Biochemist: The target is the ribosomal-processing cysteine protease Prp from Helcococcus, possibly one domain of it: MIKVKIYTKKDIIKGFEITGHALYADPGNDIVCSAVTMLAVNTIDTFTDILMKEDDINYVFDNNLAKLLLKEDENIENNHDSQLILKKFELGIKSLVKHYGKFIRVDYMEV

The starting antibody Fv, numbered sequentially along each chain, is: VH: EVQLVESGGGLVQPGGSLRLSCATSGYDLDDYPVHWMRQAPGKGLEWVAGISTVLGGTSYADSVKGRFTISVDKSKNTLYLQMNSLRAEDTAVYYCARKGRPSGRGGHSGLDVWGQGTLVTVSS VL: DIQMTQSPSSLSASVGDRVTITCRASQDISKFLNWYQQKPGKAPKLLIYYASNLQSGVPSRFSGSGSGTDYTLTISSLQPEDFATYYCQQSKKRPWTFGAGTKVEIK

Predicted complex (target, then binder):
Amino acid sequence: MIKVKIYTKKDIIKGFEITGHALYADPGNDIVCSAVTMLAVNTIDTFTDILMKEDDINYVFDNNLAKLLLKEDENIENNHDSQLILKKFELGIKSLVKHYGKFIRVDYMEV
Amino acid sequence: EVQLVESGGGLVQPGGSLRLSCATSGYDLDDYPVHWMRQAPGKGLEWVAGISTVLGGTSYADSVKGRFTISVDKSKNTLYLQMNSLRAEDTAVYYCARKGRPSGRGGHSGLDVWGQGTLVTVSS
Amino acid sequence: DIQMTQSPSSLSASVGDRVTITCRASQDISKFLNWYQQKPGKAPKLLIYYASNLQSGVPSRFSGSGSGTDYTLTISSLQPEDFATYYCQQSKKRPWTFGAGTKVEIK
Repeated sequence: MIKVKIYTKKDIIKGFEITGHALYADPGNDIVCSAVTMLAVNTIDTFTDILMKEDDINYVFDNNLAKLLLKEDENIENNHDSQLILKKFELGIKSLVKHYGKFIRVDYMEV
Repeated sequence: EVQLVESGGGLVQPGGSLRLSCATSGYDLDDYPVHWMRQAPGKGLEWVAGISTVLGGTSYADSVKGRFTISVDKSKNTLYLQMNSLRAEDTAVYYCARKGRPSGRGGHSGLDVWGQGTLVTVSS
Repeated sequence: DIQMTQSPSSLSASVGDRVTITCRASQDISKFLNWYQQKPGKAPKLLIYYASNLQSGVPSRFSGSGSGTDYTLTISSLQPEDFATYYCQQSKKRPWTFGAGTKVEIK
């Protein structure tokens, strides 16, 4: 079971945390795992390699945990491009939950 | 083959200006950020600035902000470092390097391809 | 800024020796640490990224480890081509900062 936690603050997304037994699971089990991994990787890379905003985020990506949080700063948290990218991530996760709900769940946490 | 080649270094007086070039080949310039590092003679490495060519995002070290500007000519696959108001402490070998993107690993990477460097000497 | 303290500043070793170089950050860098090798007159070469991942084309005698503030580069059996200066670099926070370097010399 892949567990996605989306961190929110009023109407904005602060970030996400993804846990599950293996982010790089076997090919036969891993359609959902592969999709979630690509969503996480692409989101992180957009911040770091397109926007050049690696200083605006704290993130971890390893075999057991993918996590991204916007830093505590009103201008960072309310940045238009950052929110668009995180809402795109959220949309992708919700689509996976709708079609593969046996293998993935999403929970929201107000922070 | 992925290559980065710096040029434009030389001797310049304090307060002068110089433009460095970083010619790239063997990859799509939009796919990887490029960073400038410098190394004073006999000293360690210092990060100077970086750019992503997709949306033009830039970042500069405080020691060079307002004096150095990165730009790009995508038609020539060449980045430039315009250095103004040069000081003696800017004397260094300047390298351009590409930030790698390991497959499926997120934004975790080092500078995976470097040019050979170009020497800038700021001296009276 | 995050300060990187690298030790030792130099060492002498023989071919076949196990060499260990350490790097300490002034604050947690969460494995955002890279290692580079530089030979005289040459550009740095990436060896290790994200603390422990071996860059493509780098020999398996190189390894990295660490977390938090403390990181280590190990060469398990030193070869003649490994005599060089080694730098750590944090990529957690800009400005990206490097250690002062460790020069590995022939004994």

Structural biologist: All structures and outcomes here are model predictions, so experiments might show different effects on binding.

Biochemist: What does H:G50→R do, in CDR-H2 of the heavy chain?

Structural biologist: Computed binding goes down sharply. The glycine only grazes M52 of the target, whose residues carry no prefix. With arginine there is no reliable pose to inspect, but a long, charged side chain may simply not fit.

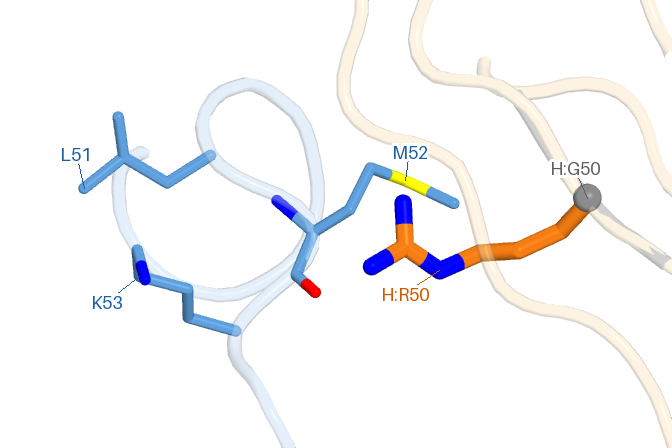
H:G50→R overlaid on the earlier pose near target L51, M52 and K53, with the old side chain gray, the new one orange and target residues blue. Dashes in these pictures mark polar contacts in a single prediction; a bond that most other predictions lack is treated as absent in the text.

Biochemist: And H:P33→E, in CDR-H1?

Structural biologist: It ranks far lower. The proline rests against D49 and M52, while the variant cannot be placed with confidence. Glutamate would bring negative charge beside D49, so repulsion is a plausible cause.

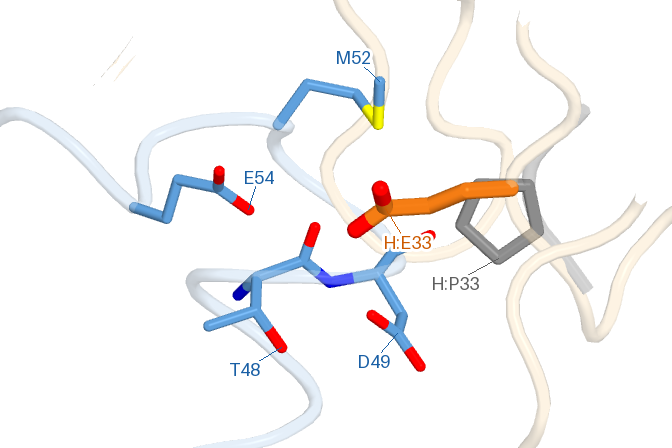
H:P33→E overlaid on the earlier pose, with target T48, D49, M52 and E54.

Biochemist: How does H:S52→T fare in CDR-H2?

Structural biologist: It comes out behind in the prediction. Serine hydrogen-bonds to the backbones of D49 and I50; threonine keeps only the I50 bond, though it still lies against this patch. Elsewhere, H:G107 gains a backbone bond to Y59, but the light chain's L:R94 and L:W96 lose contacts with E54. The added methyl may shift how the antibody sits.

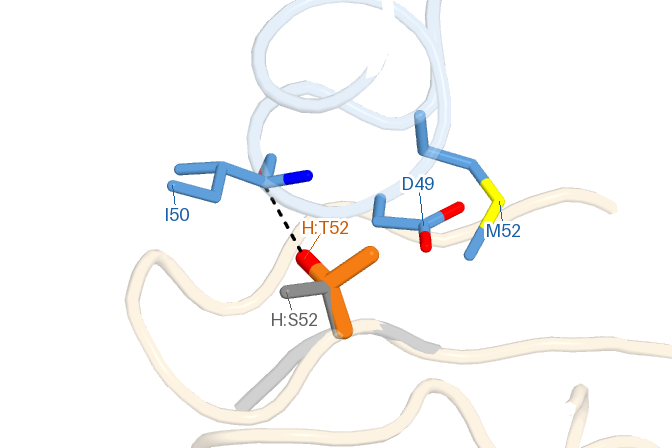
H:S52→T with target D49, I50 and M52.

Biochemist: What about L:F32→Y, in CDR-L1?

Structural biologist: Computed binding goes up, and this becomes the incumbent, the design that edits now build on. Phenylalanine lies against Y59. Tyrosine keeps that contact, reaches V60 and hydrogen-bonds to the backbone of F61. Its hydroxyl probably satisfies an exposed backbone group along this target strand.

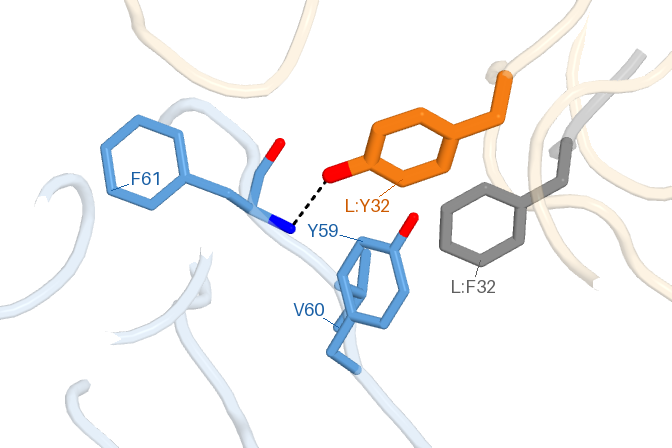
L:F32→Y with target Y59, V60 and F61.

Biochemist: What happens with H:G107→I, in CDR-H3?

Structural biologist: It ranks about level, so the incumbent stays. Isoleucine preserves glycine's backbone bond to D45 and adds packing against V41, I44 and F61, while H:R105 also meets V41. There is evidently room, but the extra contact brings no predicted gain.

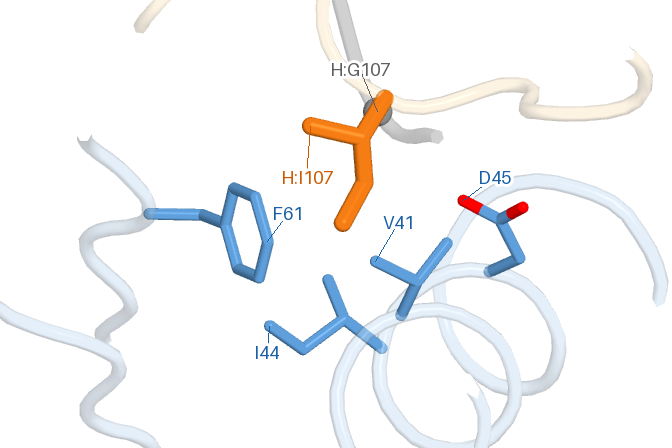
H:G107→I with target V41, I44, D45 and F61.

Biochemist: And H:T58→S, in CDR-H2?

Structural biologist: That scores below the incumbent. Both residues merely brush M52, so target contacts don't explain the drop.

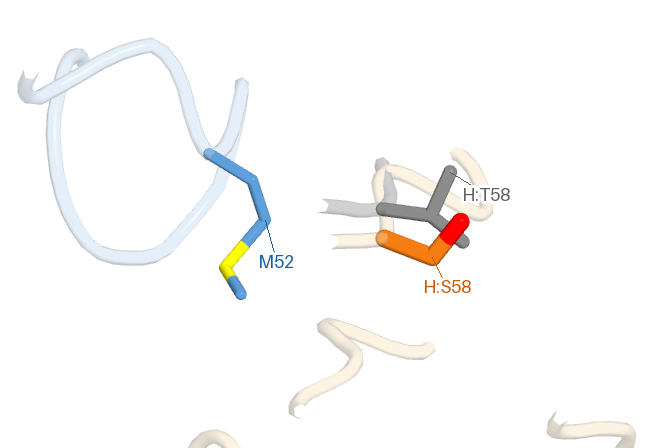
H:T58→S beside target M52.

Biochemist: Where does L:R94→S, in CDR-L3, end up?

Structural biologist: Ahead in the prediction, so it joins L:Y32 in the incumbent. Arginine lies against E54, forms a salt bridge with it and hydrogen-bonds to the backbone of T48. Serine retains only the bond from its own backbone to D55. The lost contacts don't explain a gain; perhaps holding a long, flexible arginine there costs more than it returns.

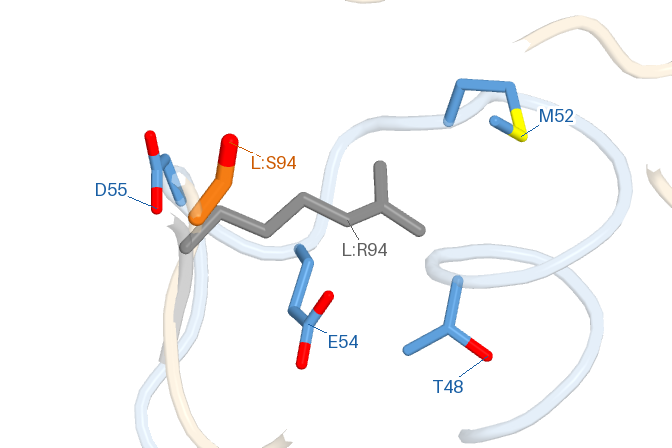
L:R94→S with target T48, M52, E54 and D55.

Biochemist: What does H:T58→G give?

Structural biologist: A large fall in computed binding. The faint contact with M52 disappears, although H:S52 gains a bond to the I50 backbone and H:R101 a salt bridge with D49. Since serine also falls behind, I suspect threonine's branched side chain supports the antibody's own structure.

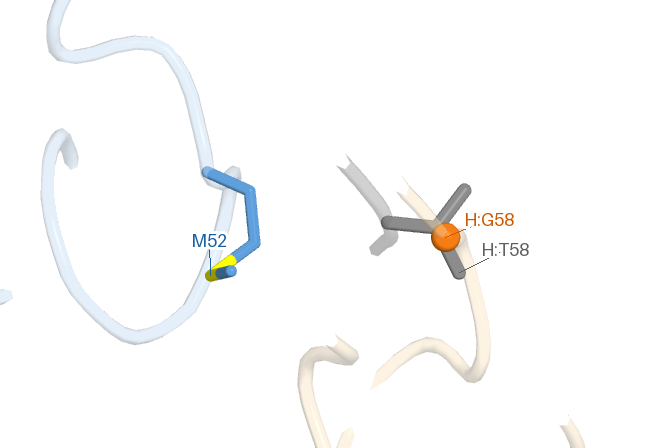
H:T58→G beside target M52.

Biochemist: How about H:G106→Q, in CDR-H3?

Structural biologist: It ranks lower. In the incumbent, this glycine's backbone hydrogen-bonds to D45, whereas glutamine only skims Y24 and F61. H:G107 loses its D45 bond too, and H:H108 loses its packing and backbone bond with F61. The side chain seems to displace this stretch of the loop.

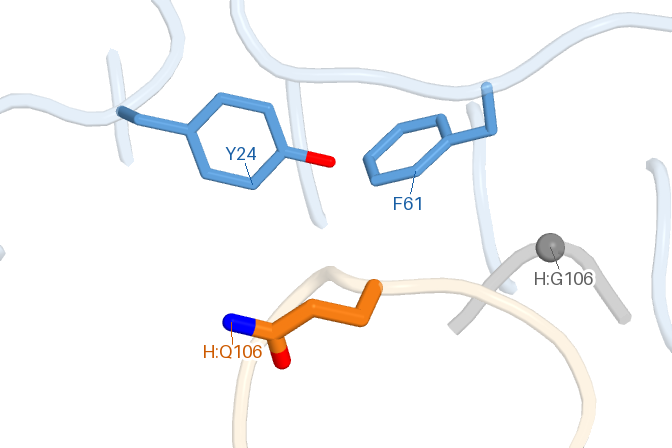
H:G106→Q with target Y24 and F61, the old binder overlaid on the new pose.

Biochemist: And H:G104→F, in the same loop?

Structural biologist: Computed binding goes down. Glycine lightly touches V41 and D45; phenylalanine settles against M38, and H:P102 meets D45. But H:G107 lets go of D45 and H:H108 of F61, apparently a poor trade.

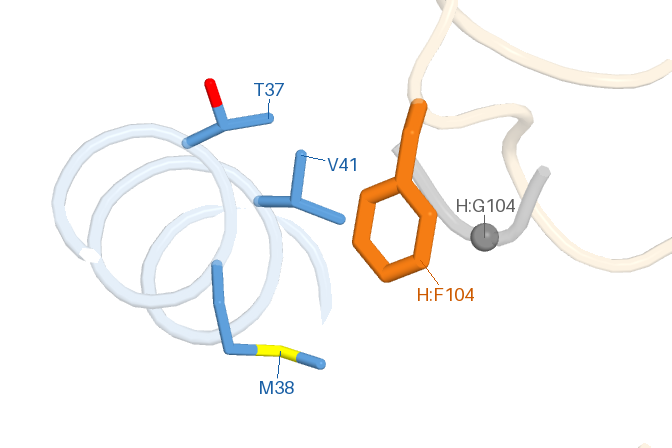
H:G104→F with target T37, M38 and V41, the old binder overlaid on the new pose.

Biochemist: What comes of H:G106→I?

Structural biologist: It scores far below the incumbent. Isoleucine just grazes Y24, V41 and F61, and the bond to D45 goes, along with the H:G107 and H:H108 contacts. H:R101 pairs with D49 and L:Y50 meets F61, without making up for it. A branched residue may be especially awkward where the loop needs glycine's backbone freedom.

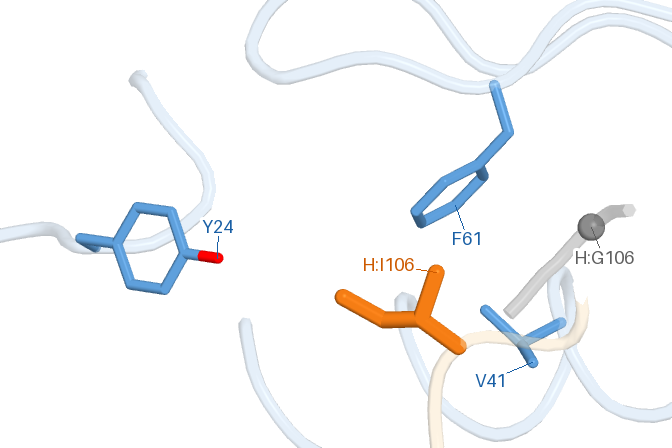
H:G106→I with target Y24, V41 and F61, the old binder overlaid on the new pose.

Biochemist: What is the effect of L:K31→Q, in CDR-L1?

Structural biologist: Computed binding is essentially unchanged, and the incumbent stands. Lysine forms a salt bridge with D62, while glutamine makes no lasting contact. L:S94 also trades its backbone bond to D55 for another hydrogen bond to that residue. The salt bridge appears dispensable.

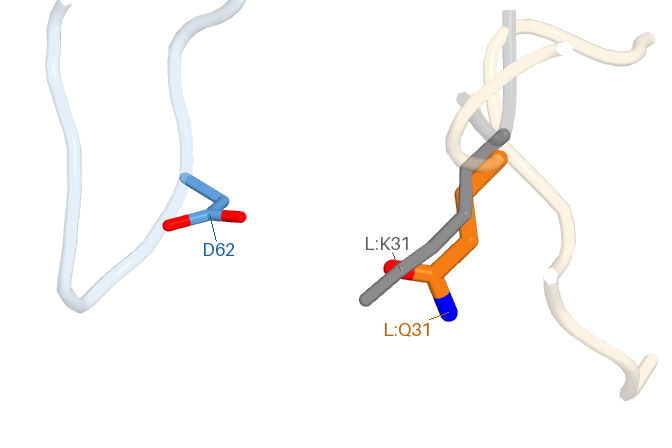
L:K31→Q beside target D62.

Biochemist: And H:L55→F, in CDR-H2?

Structural biologist: That comes out far behind in the prediction. Leucine nestles against I50, but phenylalanine yields no trustworthy pose. Both are hydrophobic, so the ring's size or shape is the likely problem.

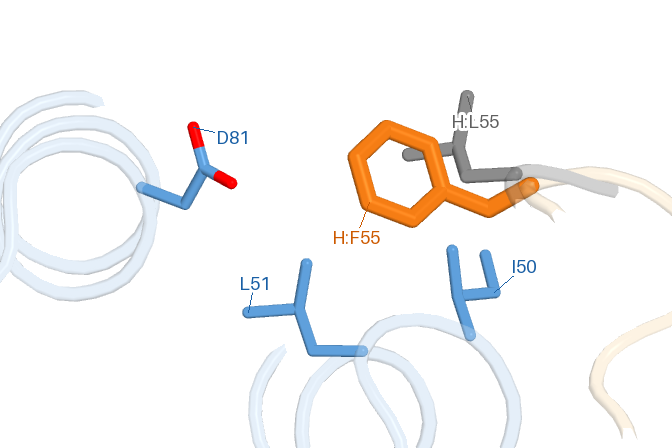
H:L55→F with target I50, L51 and D81.

Biochemist: How does H:H108→Y do in CDR-H3?

Structural biologist: It ranks much lower. Histidine lies against F61 and hydrogen-bonds to its backbone; tyrosine finds no stable contact. H:G107 loses D45, and L:Y32 loses V60 and F61, though H:R105 picks up Y24. The larger ring seems to unsettle both chains where they meet this strand.

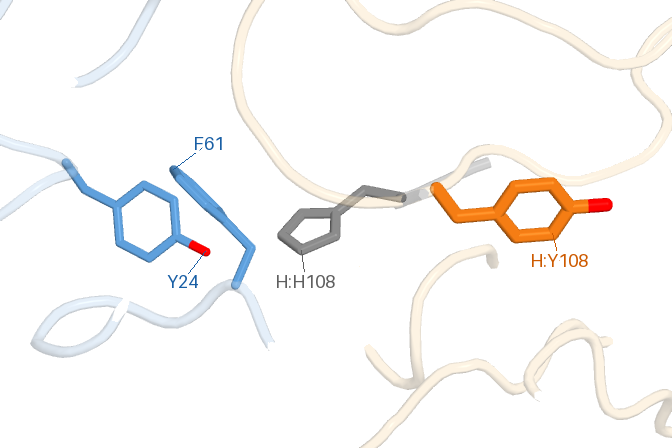
H:H108→Y with target Y24 and F61.

Biochemist: What about L:S94→G?

Structural biologist: It scores about even with the incumbent, so serine stays. Both residues bond to D55 through their own backbone. Together with the arginine result, that suggests the main chain does the useful work here.

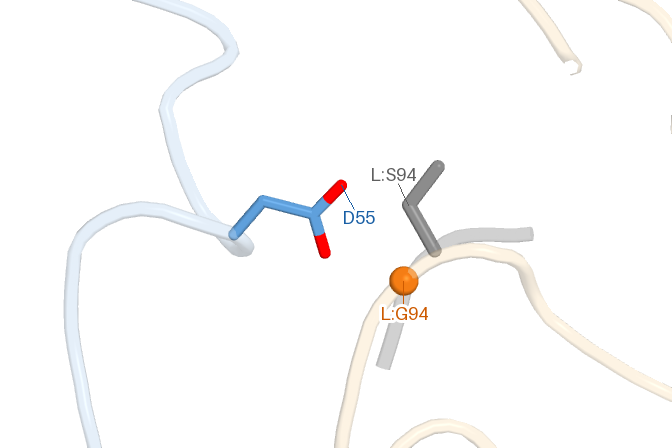
L:S94→G beside target D55.

Biochemist: And H:G104→M?

Structural biologist: Computed binding drops. Methionine swaps glycine's slight contacts for packing on T37 and M38, while H:P102 meets V41 and D45, and H:H108 meets T48. As with phenylalanine, however, H:G107 loses D45 and H:H108 loses F61. Bulk here seems to pull the loop away from those partners.

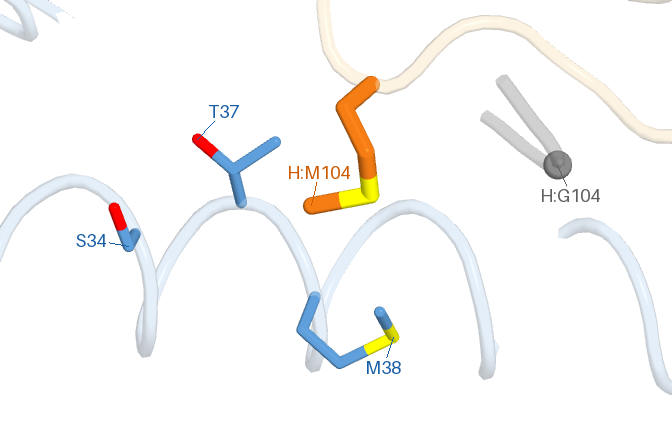
H:G104→M with target S34, T37 and M38, the old binder overlaid on the new pose.

Biochemist: What does H:G106→N do?

Structural biologist: It falls behind in the prediction. Asparagine gives up the D45 bond and scarcely reaches F61. H:R105 gains Y24, but the H:G107 and H:H108 contacts vanish again. Polar and hydrophobic replacements share this pattern, which points to a need for glycine itself.

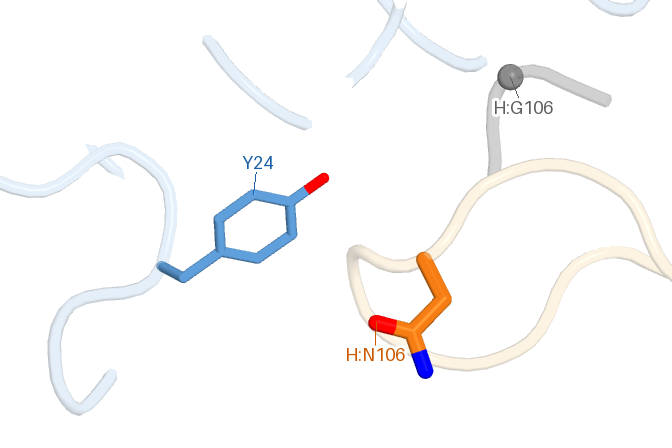
H:G106→N with target Y24, the old binder overlaid on the new pose.

Biochemist: Which design is best overall?

Structural biologist: The one carrying L:F32→Y and L:R94→S. It ranks far higher than the start, with moderate confidence in its predicted interface: VH: EVQLVESGGGLVQPGGSLRLSCATSGYDLDDYPVHWMRQAPGKGLEWVAGISTVLGGTSYADSVKGRFTISVDKSKNTLYLQMNSLRAEDTAVYYCARKGRPSGRGGHSGLDVWGQGTLVTVSS VL: DIQMTQSPSSLSASVGDRVTITCRASQDISKYLNWYQQKPGKAPKLLIYYASNLQSGVPSRFSGSGSGTDYTLTISSLQPEDFATYYCQQSKKSPWTFGAGTKVEIK

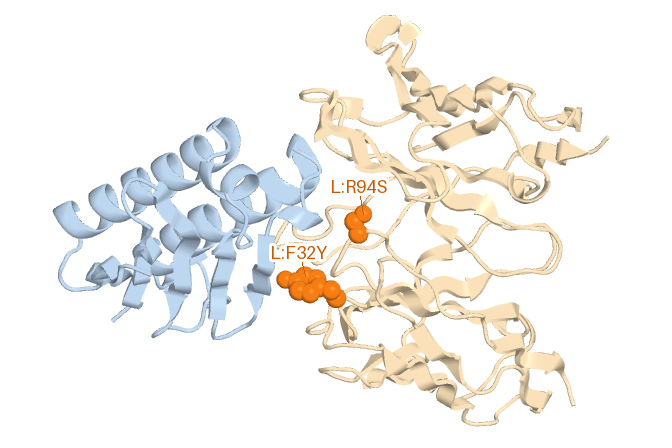
The final complex, with the target pale blue, the binder pale orange and the side chains that differ from the start as orange spheres.

Biochemist: So what does this target want from a binder?

Structural biologist: Along the Y59 to F61 strand, the predictions favor rings that both pack and hydrogen-bond to the target's backbone: tyrosine at L:32 and histidine at H:108. L:Y50 and L:K92 add backbone bonds there. At helical D45, they favor backbone bonds from H:G106 and H:G107, with glycine kept at H:104 and H:106. H:107 tolerates isoleucine.

Around D49, I50 and M52, they favor compact residues: H:P33, H:G50 and H:S52, with H:V54 and H:L55 covering I50 and H:K99 pairing with D49. Threonine is preferred at H:58 despite its slight contact. Near E54 and D55, a small residue at L:94 suffices, while L:W96 hydrogen-bonds to E54.

The predictions disfavor a glutamate at H:33, an arginine at H:50, larger rings at H:55 or H:108, and new packing that costs CDR-H3 its hold on D45 and F61. Nor is a salt bridge automatically valuable: those to E54 and D62 can go without lowering computed binding.